The target is a YCII-related domain-containing protein from Pseudomonadota, possibly a single domain of it. The site spans helices, loops and a strand, and the binder is a nanobody.

Target sequence: MRFIALFLDDVQPAQIDADLTRDHFDYLAARRDRITEAGGLREGPEAPFCGSLWVIEADTLAEAQALAEGDPYCKAGLRPECRVLQWNRAPLPKTD

Starting nanobody: DVQLVESGGGLVQPGGSLRLSCAASGFISNIIVNGWFRQAPGKEREFIGSINLRENKTFYAVSEKGRFTISRDNSKNTLYLQMNSLRPEDTAVYYCAAIVLMFLRLKRYWGQGTLVTVSS

Modelled complex:
């Protein structure tokens, strides 16, 4: 099943220690088969980051939630709000 | 609900030290992260550091590494920030924060802040 994890953060990447940043990306890389997409959110190209969105393949909501909460940024308290929801993709036609 | 009360702020000279405290009360059994932020006049609130209570692991922002130490007395539900080698740019309101897990949701609570002024 496919899920999304929506994180709402107010801490900017430049403020995060290099070791914690490495731990975050190592966490994502180690789970690349389950966390299939991840990216930062902002209101425009010059706006500060306001969150992140992951796409997760998991068998249950509880498993998807555990993957999101396992993020080193969450464990450090940098991601105070997280919503995990099942995502049913619309059947869109291919563009090519 | 969780209530957080900071104390220990004040006026200190450059190069000095200060210890801030944050006492937690209310629904404290579900606190999973306890941390410090600060906000200087005209600037955005910035992360200083935190303790994850489940893993007993401490995290620091890059700018504060080496000068600031975070500790917690779990029996008193009190978080501490020891600040050494203070500079005028450390002048800010210092906020305590706690993250609570409730019904598969995280919620952050803030204290009212304590003012630290570093000036000659």
């Amino acid at each position: 099943m496919r899920f999304i994890a929506l994180f709402l953060d107010d801490v900017q990447p430049a403020q995060i220690d290099a070791d914690l940043t490495r731990d975050h990306f190592d966490y994502l890389a180690a789970r690349r088969d389950r966390i299939t997409e991840a990216g930062g959110l902002r209101e425009g190209p010059e706006a500060p980051f306001c969150g992140s969105l992951w796409v997760i393949e998991a068998d249950t909501l509880a498993e998807a939630q555990a993957l999101a909460e396992g993020d080193p940024y969450c464990k450090a308290g940098l991601r105070p709000e997280c919503r995990v929801l099942q995502w049913n993709r619309a059947p869109l036609p291919k563009t090519d | 609900d969780v209530q957080l009360v900071e104390s220990g702020g004040g006026l200190v000279q450059p190069g000095g030290s200060l210890r801030l405290s944050c006492a937690a009360s209310g629904f404290i059994s579900n606190i999973i992260v306890n941390g410090w932020f600060r906000q200087a006049p005209g600037k955005e609130r910035e992360f200083i550091g935190s303790i994850n209570l489940r893993e007993n692991k401490t995290f620091y922002a890059v700018s504060e590494k080496g000068r600031f130490t975070i500790s917690r007395d779990n029996s008193k539900n009190t978080l501490y920030l020891q600040m050494n080698s203070l500079r005028p740019e450390d002048t800010a309101v210092y906020y305590c924060a706690a993250i609570v897990l409730m019904f598969l949701r995280l919620k952050r609570y803030w204290g009212q802040g304590t003012l630290v002024t570093v000036s000659s």

Numbering runs sequentially along each chain, with no antibody scheme. Nothing here is measured in a lab: the structures are predicted, and each effect is judged from a computed score for the interface. Every mutation is in the binder, and each candidate is built from and compared with the best design so far.

What does L101S do in CDR3, where Leu101 only grazes the target's Glu69? Computed binding goes up, and the mutation is kept. Ser101 hydrogen-bonds to Glu69, probably suiting that acid better than a hydrocarbon does. The binder also gains a salt bridge from Arg54 to Glu69, and backbone hydrogen bonds from Met102 and Leu104 to target Gln65 and Val84, respectively.

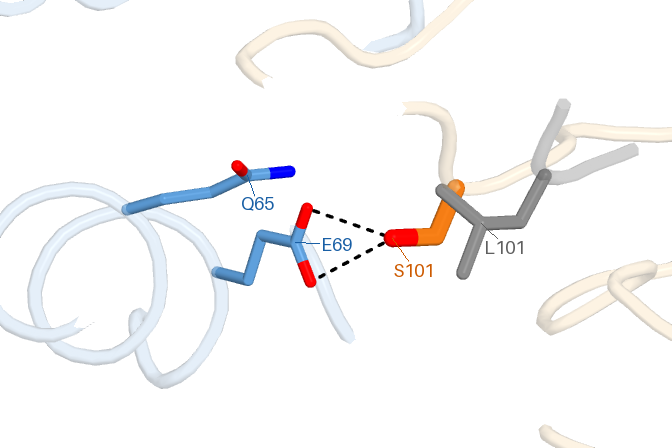
L101S is shown near Gln65 and Glu69, with the old side chain gray, the new one orange and target residues blue. Each close-up shows one of several predicted models, with close polar atoms joined by dashes; the text goes by what most predictions agree on, which may be fewer bonds.

How do N52Q, I99L and R105V fare together? Asn52 in CDR2 bonds to the backbone of target Lys75. In CDR3, Ile99 touches target Gly77 and Pro80, while Arg105 lies against the target's like-charged Arg83. The candidate is far inferior by the score and is dropped. It cannot be placed reliably on the target, so contacts offer no explanation.

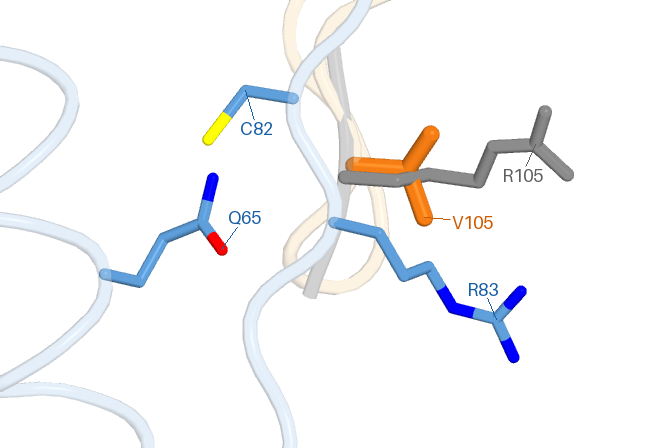
R105V is shown with target Gln65, Cys82 and Arg83.

What follows from F59V in CDR2, where Phe59 rests against target Leu20, Lys75 and Ala76? The mutation is predicted to be deleterious, so Phe59 stays. Valine reaches only Ala76 and seems too short to cover the patch that the ring spans.

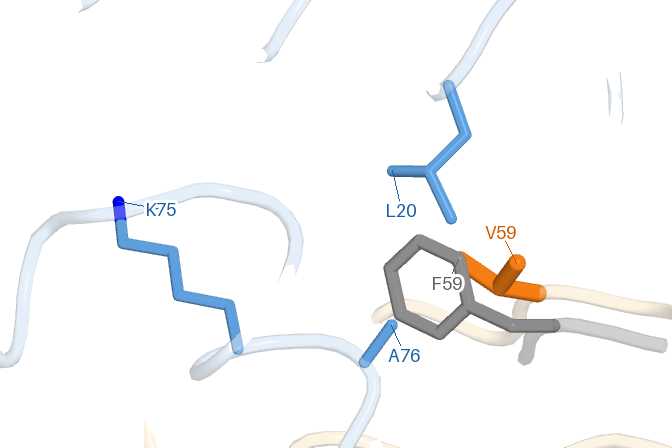
F59V appears beside target Leu20, Lys75 and Ala76.

Ser50 in CDR2 hydrogen-bonds to the backbone of target Ala76, so what does S50F do? It underperforms in silico and is set aside. The ring touches target Ala76 and Gly77 but cannot supply the hydrogen bond, and binder Lys65 loses its salt bridge to target Asp17. A small polar residue probably fits better here.

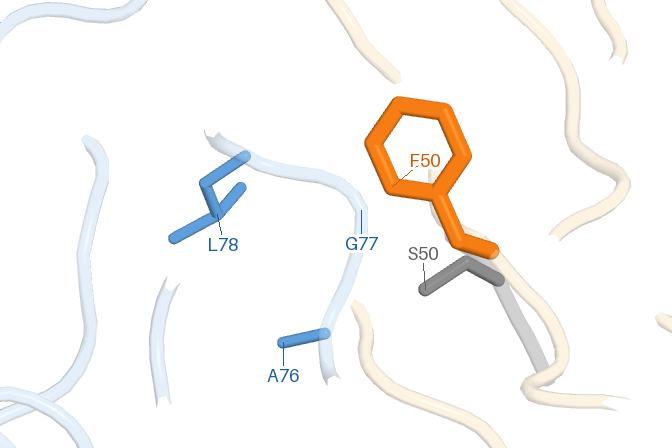
S50F is drawn with target Ala76, Gly77 and Leu78.

What about V33Y in CDR1, where Val33 sits against target Gly77? Computed binding goes down sharply, and valine is retained. No dependable binding arrangement emerges, though a plausible inference is that tyrosine is too large for a spot so near the target's backbone.

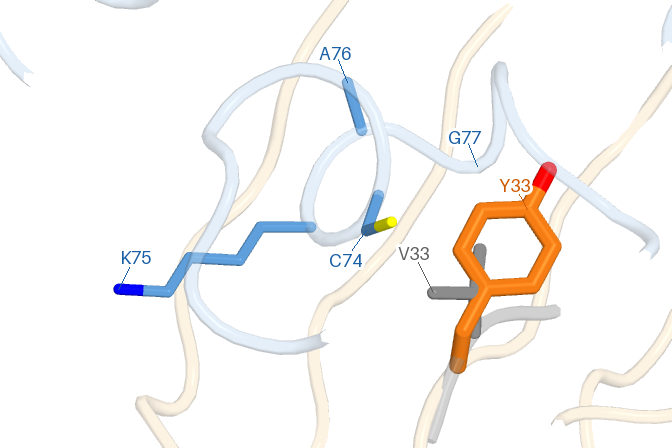
V33Y is shown by target Cys74, Lys75, Ala76 and Gly77.

How does R54G change things, given that Arg54 in CDR2 forms a salt bridge with target Glu69? This candidate outperforms the best design so far in silico and replaces it. Gly54 has no steady target contact, so the contacts do not explain the gain. Glycine might let the loop adopt a more comfortable shape.

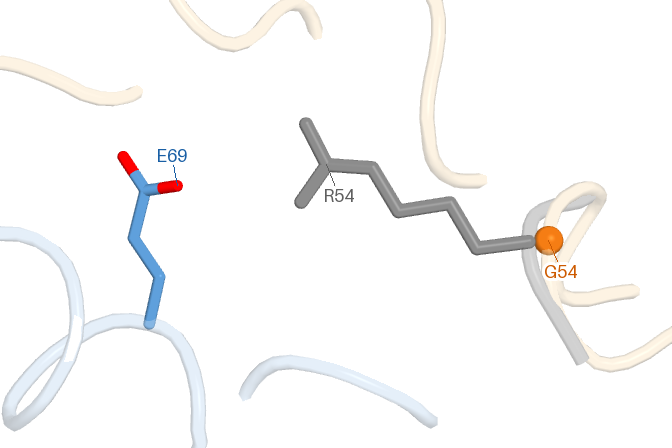
R54G appears with target Glu69.

What happens when CDR3 takes L104Y, L106Y and K107R? Leu104 touches target Leu61 and makes backbone bonds to Gln65 and Val84. Leu106 lies against target Glu69, Cys74 and Cys82, pairing backbones with the last, while Lys107 brushes target Pro80 and Glu81. The set is predicted to be beneficial, and all three are carried forward.

Tyr104 still meets Leu61, Tyr106 adds a hydrogen bond to the Cys74 backbone, and Arg107 forms a salt bridge with Glu81. Binder Arg108 gains bonds to the backbone of target Gly77, Leu78 and Pro80. These polar links may outweigh the backbone bonds lost around position 104, but no single mutation can be credited.

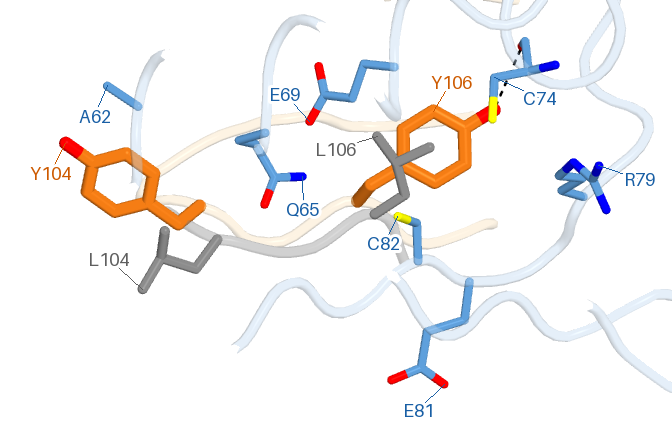
L106Y and L104Y are shown among target residues including Gln65, Glu69, Cys74 and Cys82.

What is the effect of S101D, Y106F and R107N? Ser101 bonds to target Glu69, Tyr106 to the backbone of target Cys74 and Cys82, and Arg107 pairs with target Glu81. Computed binding goes down steeply, and none is kept. Asp101 puts a negative charge beside Glu69, Phe106 loses those backbone links, and Asn107 forms no salt bridge. Repulsion and lost bonds may both contribute.

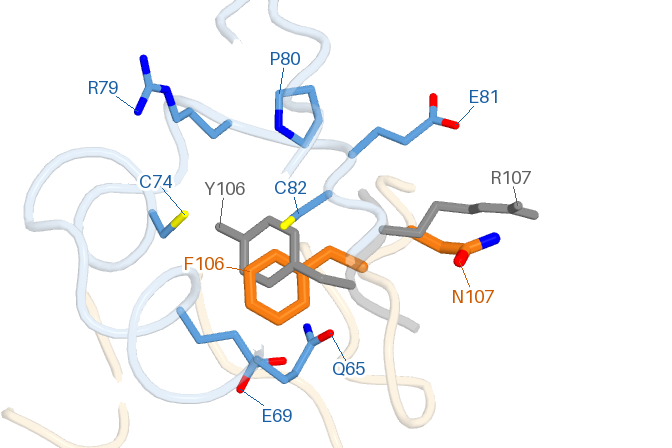
Y106F and R107N appear near target Glu69, Cys74, Pro80, Glu81 and Cys82.

How does a candidate with I32V, N52Y and Y106Q compare? Ile32 in CDR1 has no steady target contact, Asn52 bonds to the backbone of target Lys75, and Tyr106 lies against target Glu69, Cys74, Glu81 and Cys82. It is superior by the score and becomes the best design so far.

Val32 remains off the interface, Tyr52 leans on Lys75, and Gln106 keeps the Glu69 contact and the backbone pairing with Cys82. Binder Phe59 regains contact with Lys75, and the backbones of Met102 and Tyr104 bond to target Gln65. Better enclosure of the lysine and a better seated CDR3 are plausible reasons, though their shares are unknown.

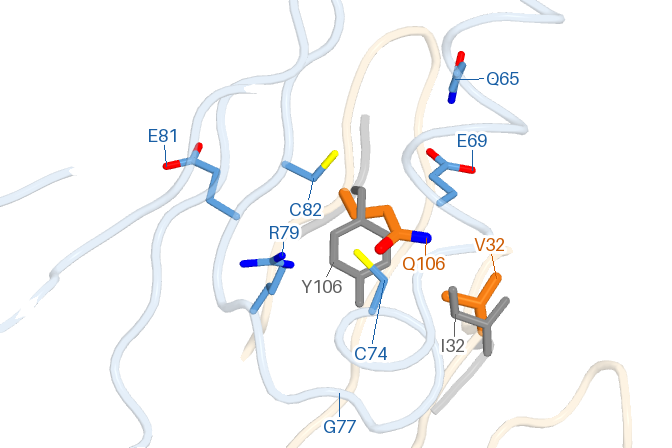
Y106Q and I32V are drawn with target residues including Glu69, Cys74, Gly77 and Cys82.

What do Y52Q, F59W and R107I bring? Tyr52 and Phe59 both touch target Lys75, and Arg107 by now only skims target Pro80 and Glu81. The combination is predicted to be strongly deleterious and is discarded. Gln52 still meets Lys75, but Trp59 does not, and Ile107 hardly reaches Pro80. Binder Glu55 loses its salt bridge, while Ser101 and Arg108 lose hydrogen bonds, suggesting a disturbance across both loops.

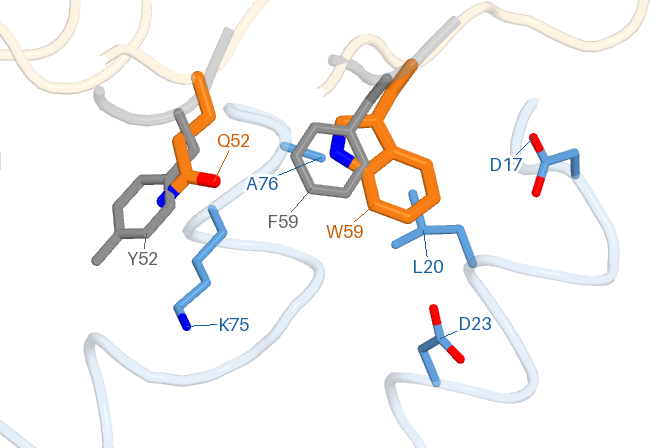
F59W and Y52Q are shown with target Asp17, Leu20, Asp23, Lys75 and Ala76.

What comes of S50K, F59A and Y104A? Ser50 bonds to target Ala76, Phe59 covers target Leu20, Lys75 and Ala76, and Tyr104 touches target Leu61 while its backbone bonds to Gln65 and Val84. The candidate underperforms badly in silico and is dropped. Its position on the target is uncertain, but removing two rings and crowding the serine's place could each hurt.

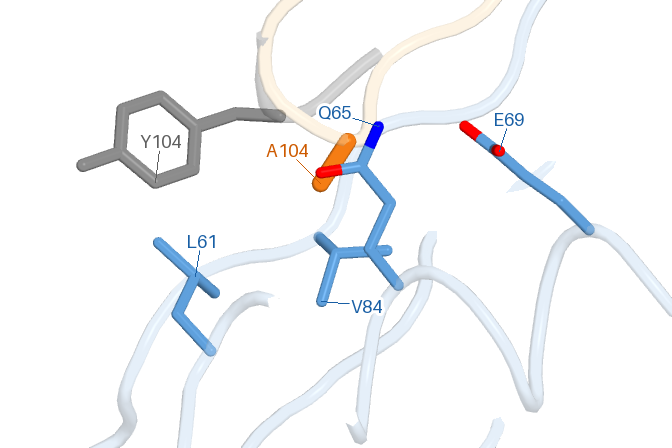
Y104A is laid onto the earlier design's pose, beside target Leu61, Gln65, Glu69 and Val84.

Glu55 in CDR2 forms a salt bridge with target Lys75, so how does E55D fare? It is predicted to be neutral, and Glu55 stays. The shorter aspartate has no steady contact, and binder Phe59 loses touch with Lys75. This salt bridge appears to contribute little.

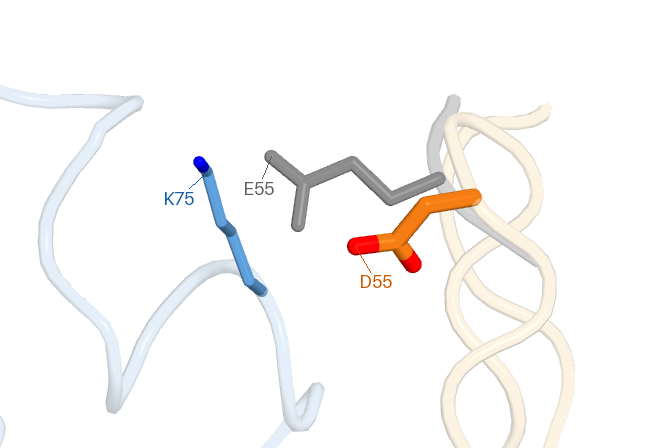
E55D appears beside target Lys75.

What results from S29G, Y52N and M102R? Ser29 in CDR1 has no lasting contact, Tyr52 rests on target Lys75, and the Met102 backbone bonds to target Gln65. Computed binding is about unchanged, and the set is not adopted. Asn52 bonds to the Lys75 backbone, while Gly29 and Arg102 have no steady partners. Binder Tyr104 gains contacts as Val33 and Ile99 lose some, so the changes may cancel.

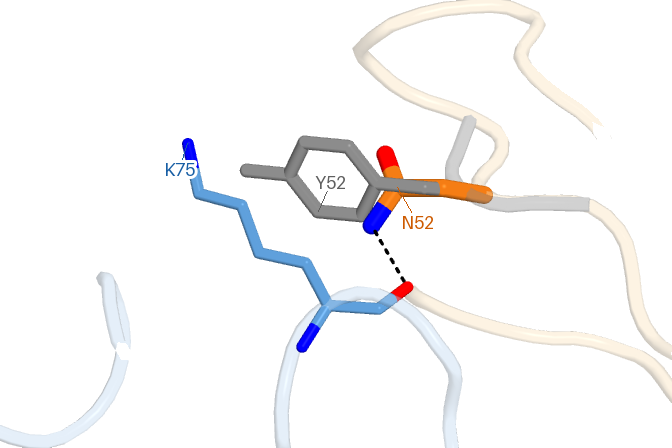
Y52N is drawn with target Lys75.

How does F59I compare with the ring that spans target Leu20, Lys75 and Ala76? It is inferior by the score, so Phe59 remains. Isoleucine reaches Leu20 and Ala76 but misses Lys75. In the framework, Phe47 loses target Val11 and Val62 loses its backbone bond to target Gln15. As with valine, being hydrophobic seems insufficient without the ring's reach and flat shape.

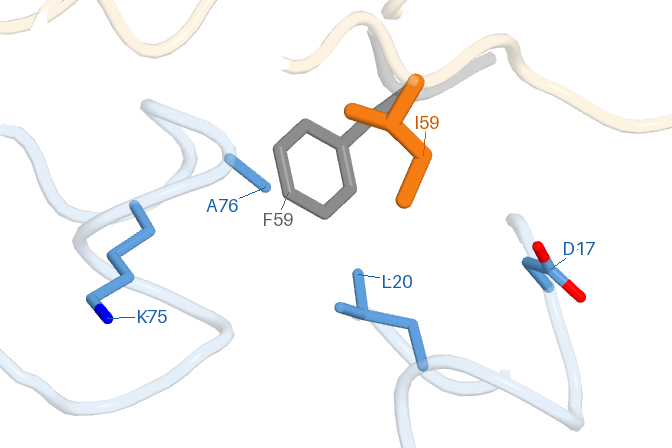
F59I is shown near target Asp17, Leu20, Lys75 and Ala76.

What happens with E55M, F59T and R108S? Glu55 pairs with target Lys75, and Phe59 covers the adjoining patch. Arg108 in CDR3 forms a salt bridge with target Asp10 and bonds to the backbone of Gly77, Leu78 and Pro80. Computed binding goes far down, and the mutations are rejected. No reliable complex is predicted. Given the neutral E55D, the changes at 59 and 108 are the likelier causes.

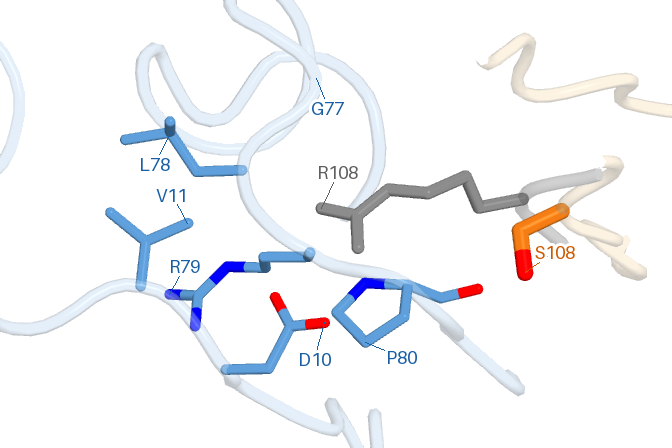
R108S is laid onto the earlier design's pose, with target Asp10, Val11 and Gly77 through Pro80.

What does R108K alone do where arginine links target Asp10 to the loop from Gly77 to Pro80? It is predicted to be highly deleterious, and Arg108 stays. Lysine keeps the salt bridge and most other contacts but loses the bond to target Leu78, and binder Ser101 loses its bond to target Glu69. Charge alone seems inadequate, perhaps because arginine's broad guanidinium group can reach several acceptors at once.

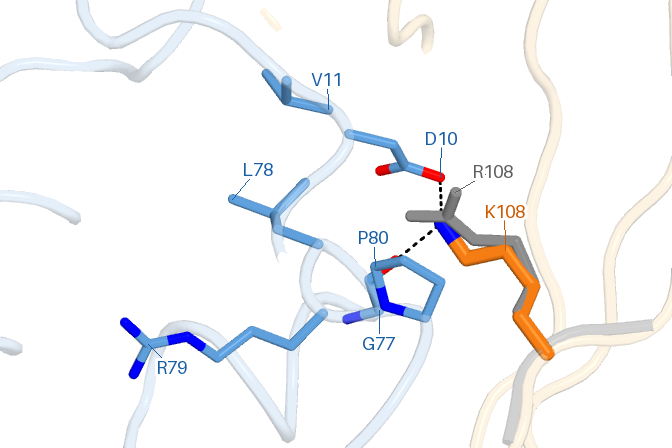
R108K appears with target Asp10, Val11 and Gly77 through Pro80.

And what of R108L, at that same contact with target Asp10 and the neighboring loop? This candidate underperforms by a wide margin in silico and is not kept. Leucine touches target Pro80 and makes a backbone bond to Glu81, but the salt bridge and loop hydrogen bonds vanish. Nonpolar contact apparently cannot replace them.

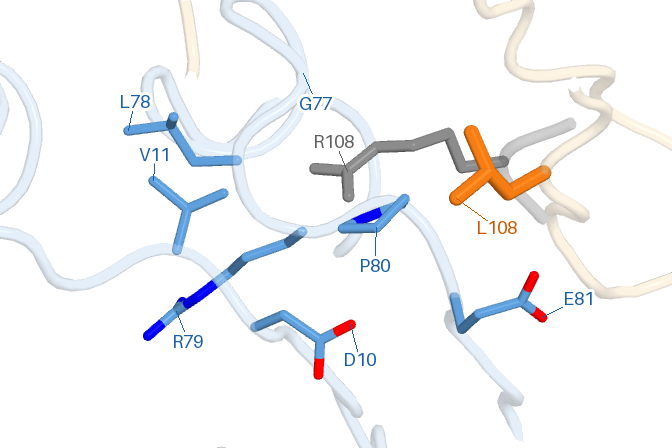
R108L is shown with target Asp10, Val11 and Gly77 through Glu81.

How do I99V, S101D and Y104G act together? Ile99 touches target Gly77, Ser101 bonds to target Glu69, and Tyr104 engages target Leu61, Gln65 and Val84. The candidate is far inferior by the score and is dropped. Val99 and Gly104 scarcely reach the target, Asp101 again faces Glu69, and binder Gln106 loses its backbone pairing with target Cys82. Repulsion and a looser CDR3 are likely causes, although S101D is never tested alone.

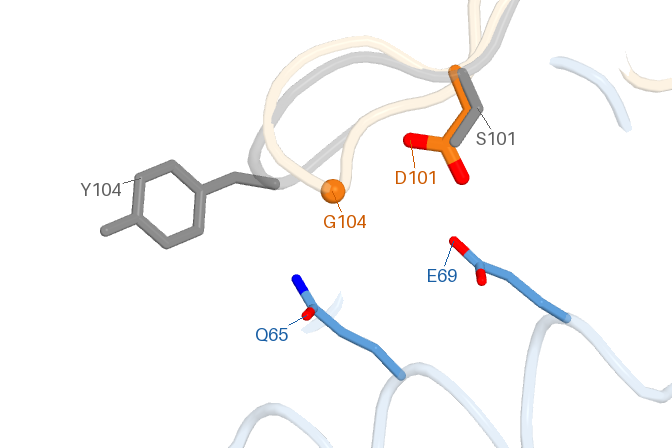
Y104G and S101D appear near target Gln65 and Glu69, with the old binder laid onto the new pose.

The best design overall carries I32V, N52Y, R54G, L101S, L104Y, L106Q and K107R relative to the start. Its computed binding is far better, and its interface is predicted with confidence.

Final sequence: DVQLVESGGGLVQPGGSLRLSCAASGFISNIVVNGWFRQAPGKEREFIGSIYLGENKTFYAVSEKGRFTISRDNSKNTLYLQMNSLRPEDTAVYYCAAIVSMFYRQRRYWGQGTLVTVSS

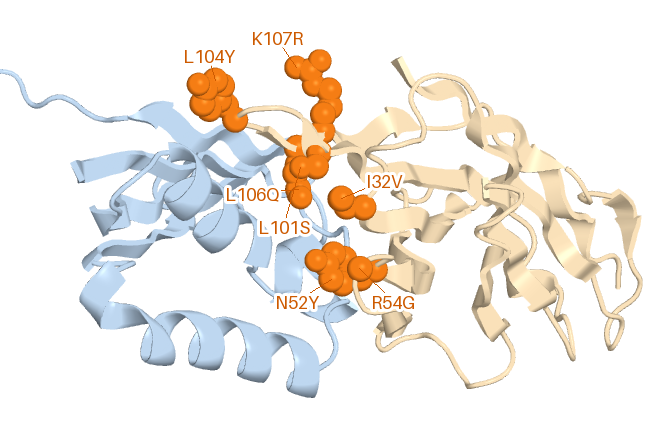
The whole final complex shows the target in pale blue and the binder in pale orange, with side chains that differ from the start as orange spheres.

Against this target, the predictions favor a binder with Arg108 joining target Asp10 to the backbone of the Gly77 to Pro80 loop, and Phe59 covering target Leu20, Lys75 and Ala76. Near target Ala76 and Gly77, they prefer compact binder residues, with hydrogen-bonding Ser50 and nonpolar Val33. They also favor a small, neutral hydrogen-bond donor at 101 facing target Glu69, glycine over arginine at 54, and a CDR3 whose backbone at 104 and 106 pairs with target Val84 and Cys82.

Binder positions 52 and 55 appear more tolerant. The predictions argue against large rings at 33 or 50, smaller branched residues at 59, replacing Arg108 even with lysine and, less certainly, an acid at 101 or a stripped-down side chain at 104.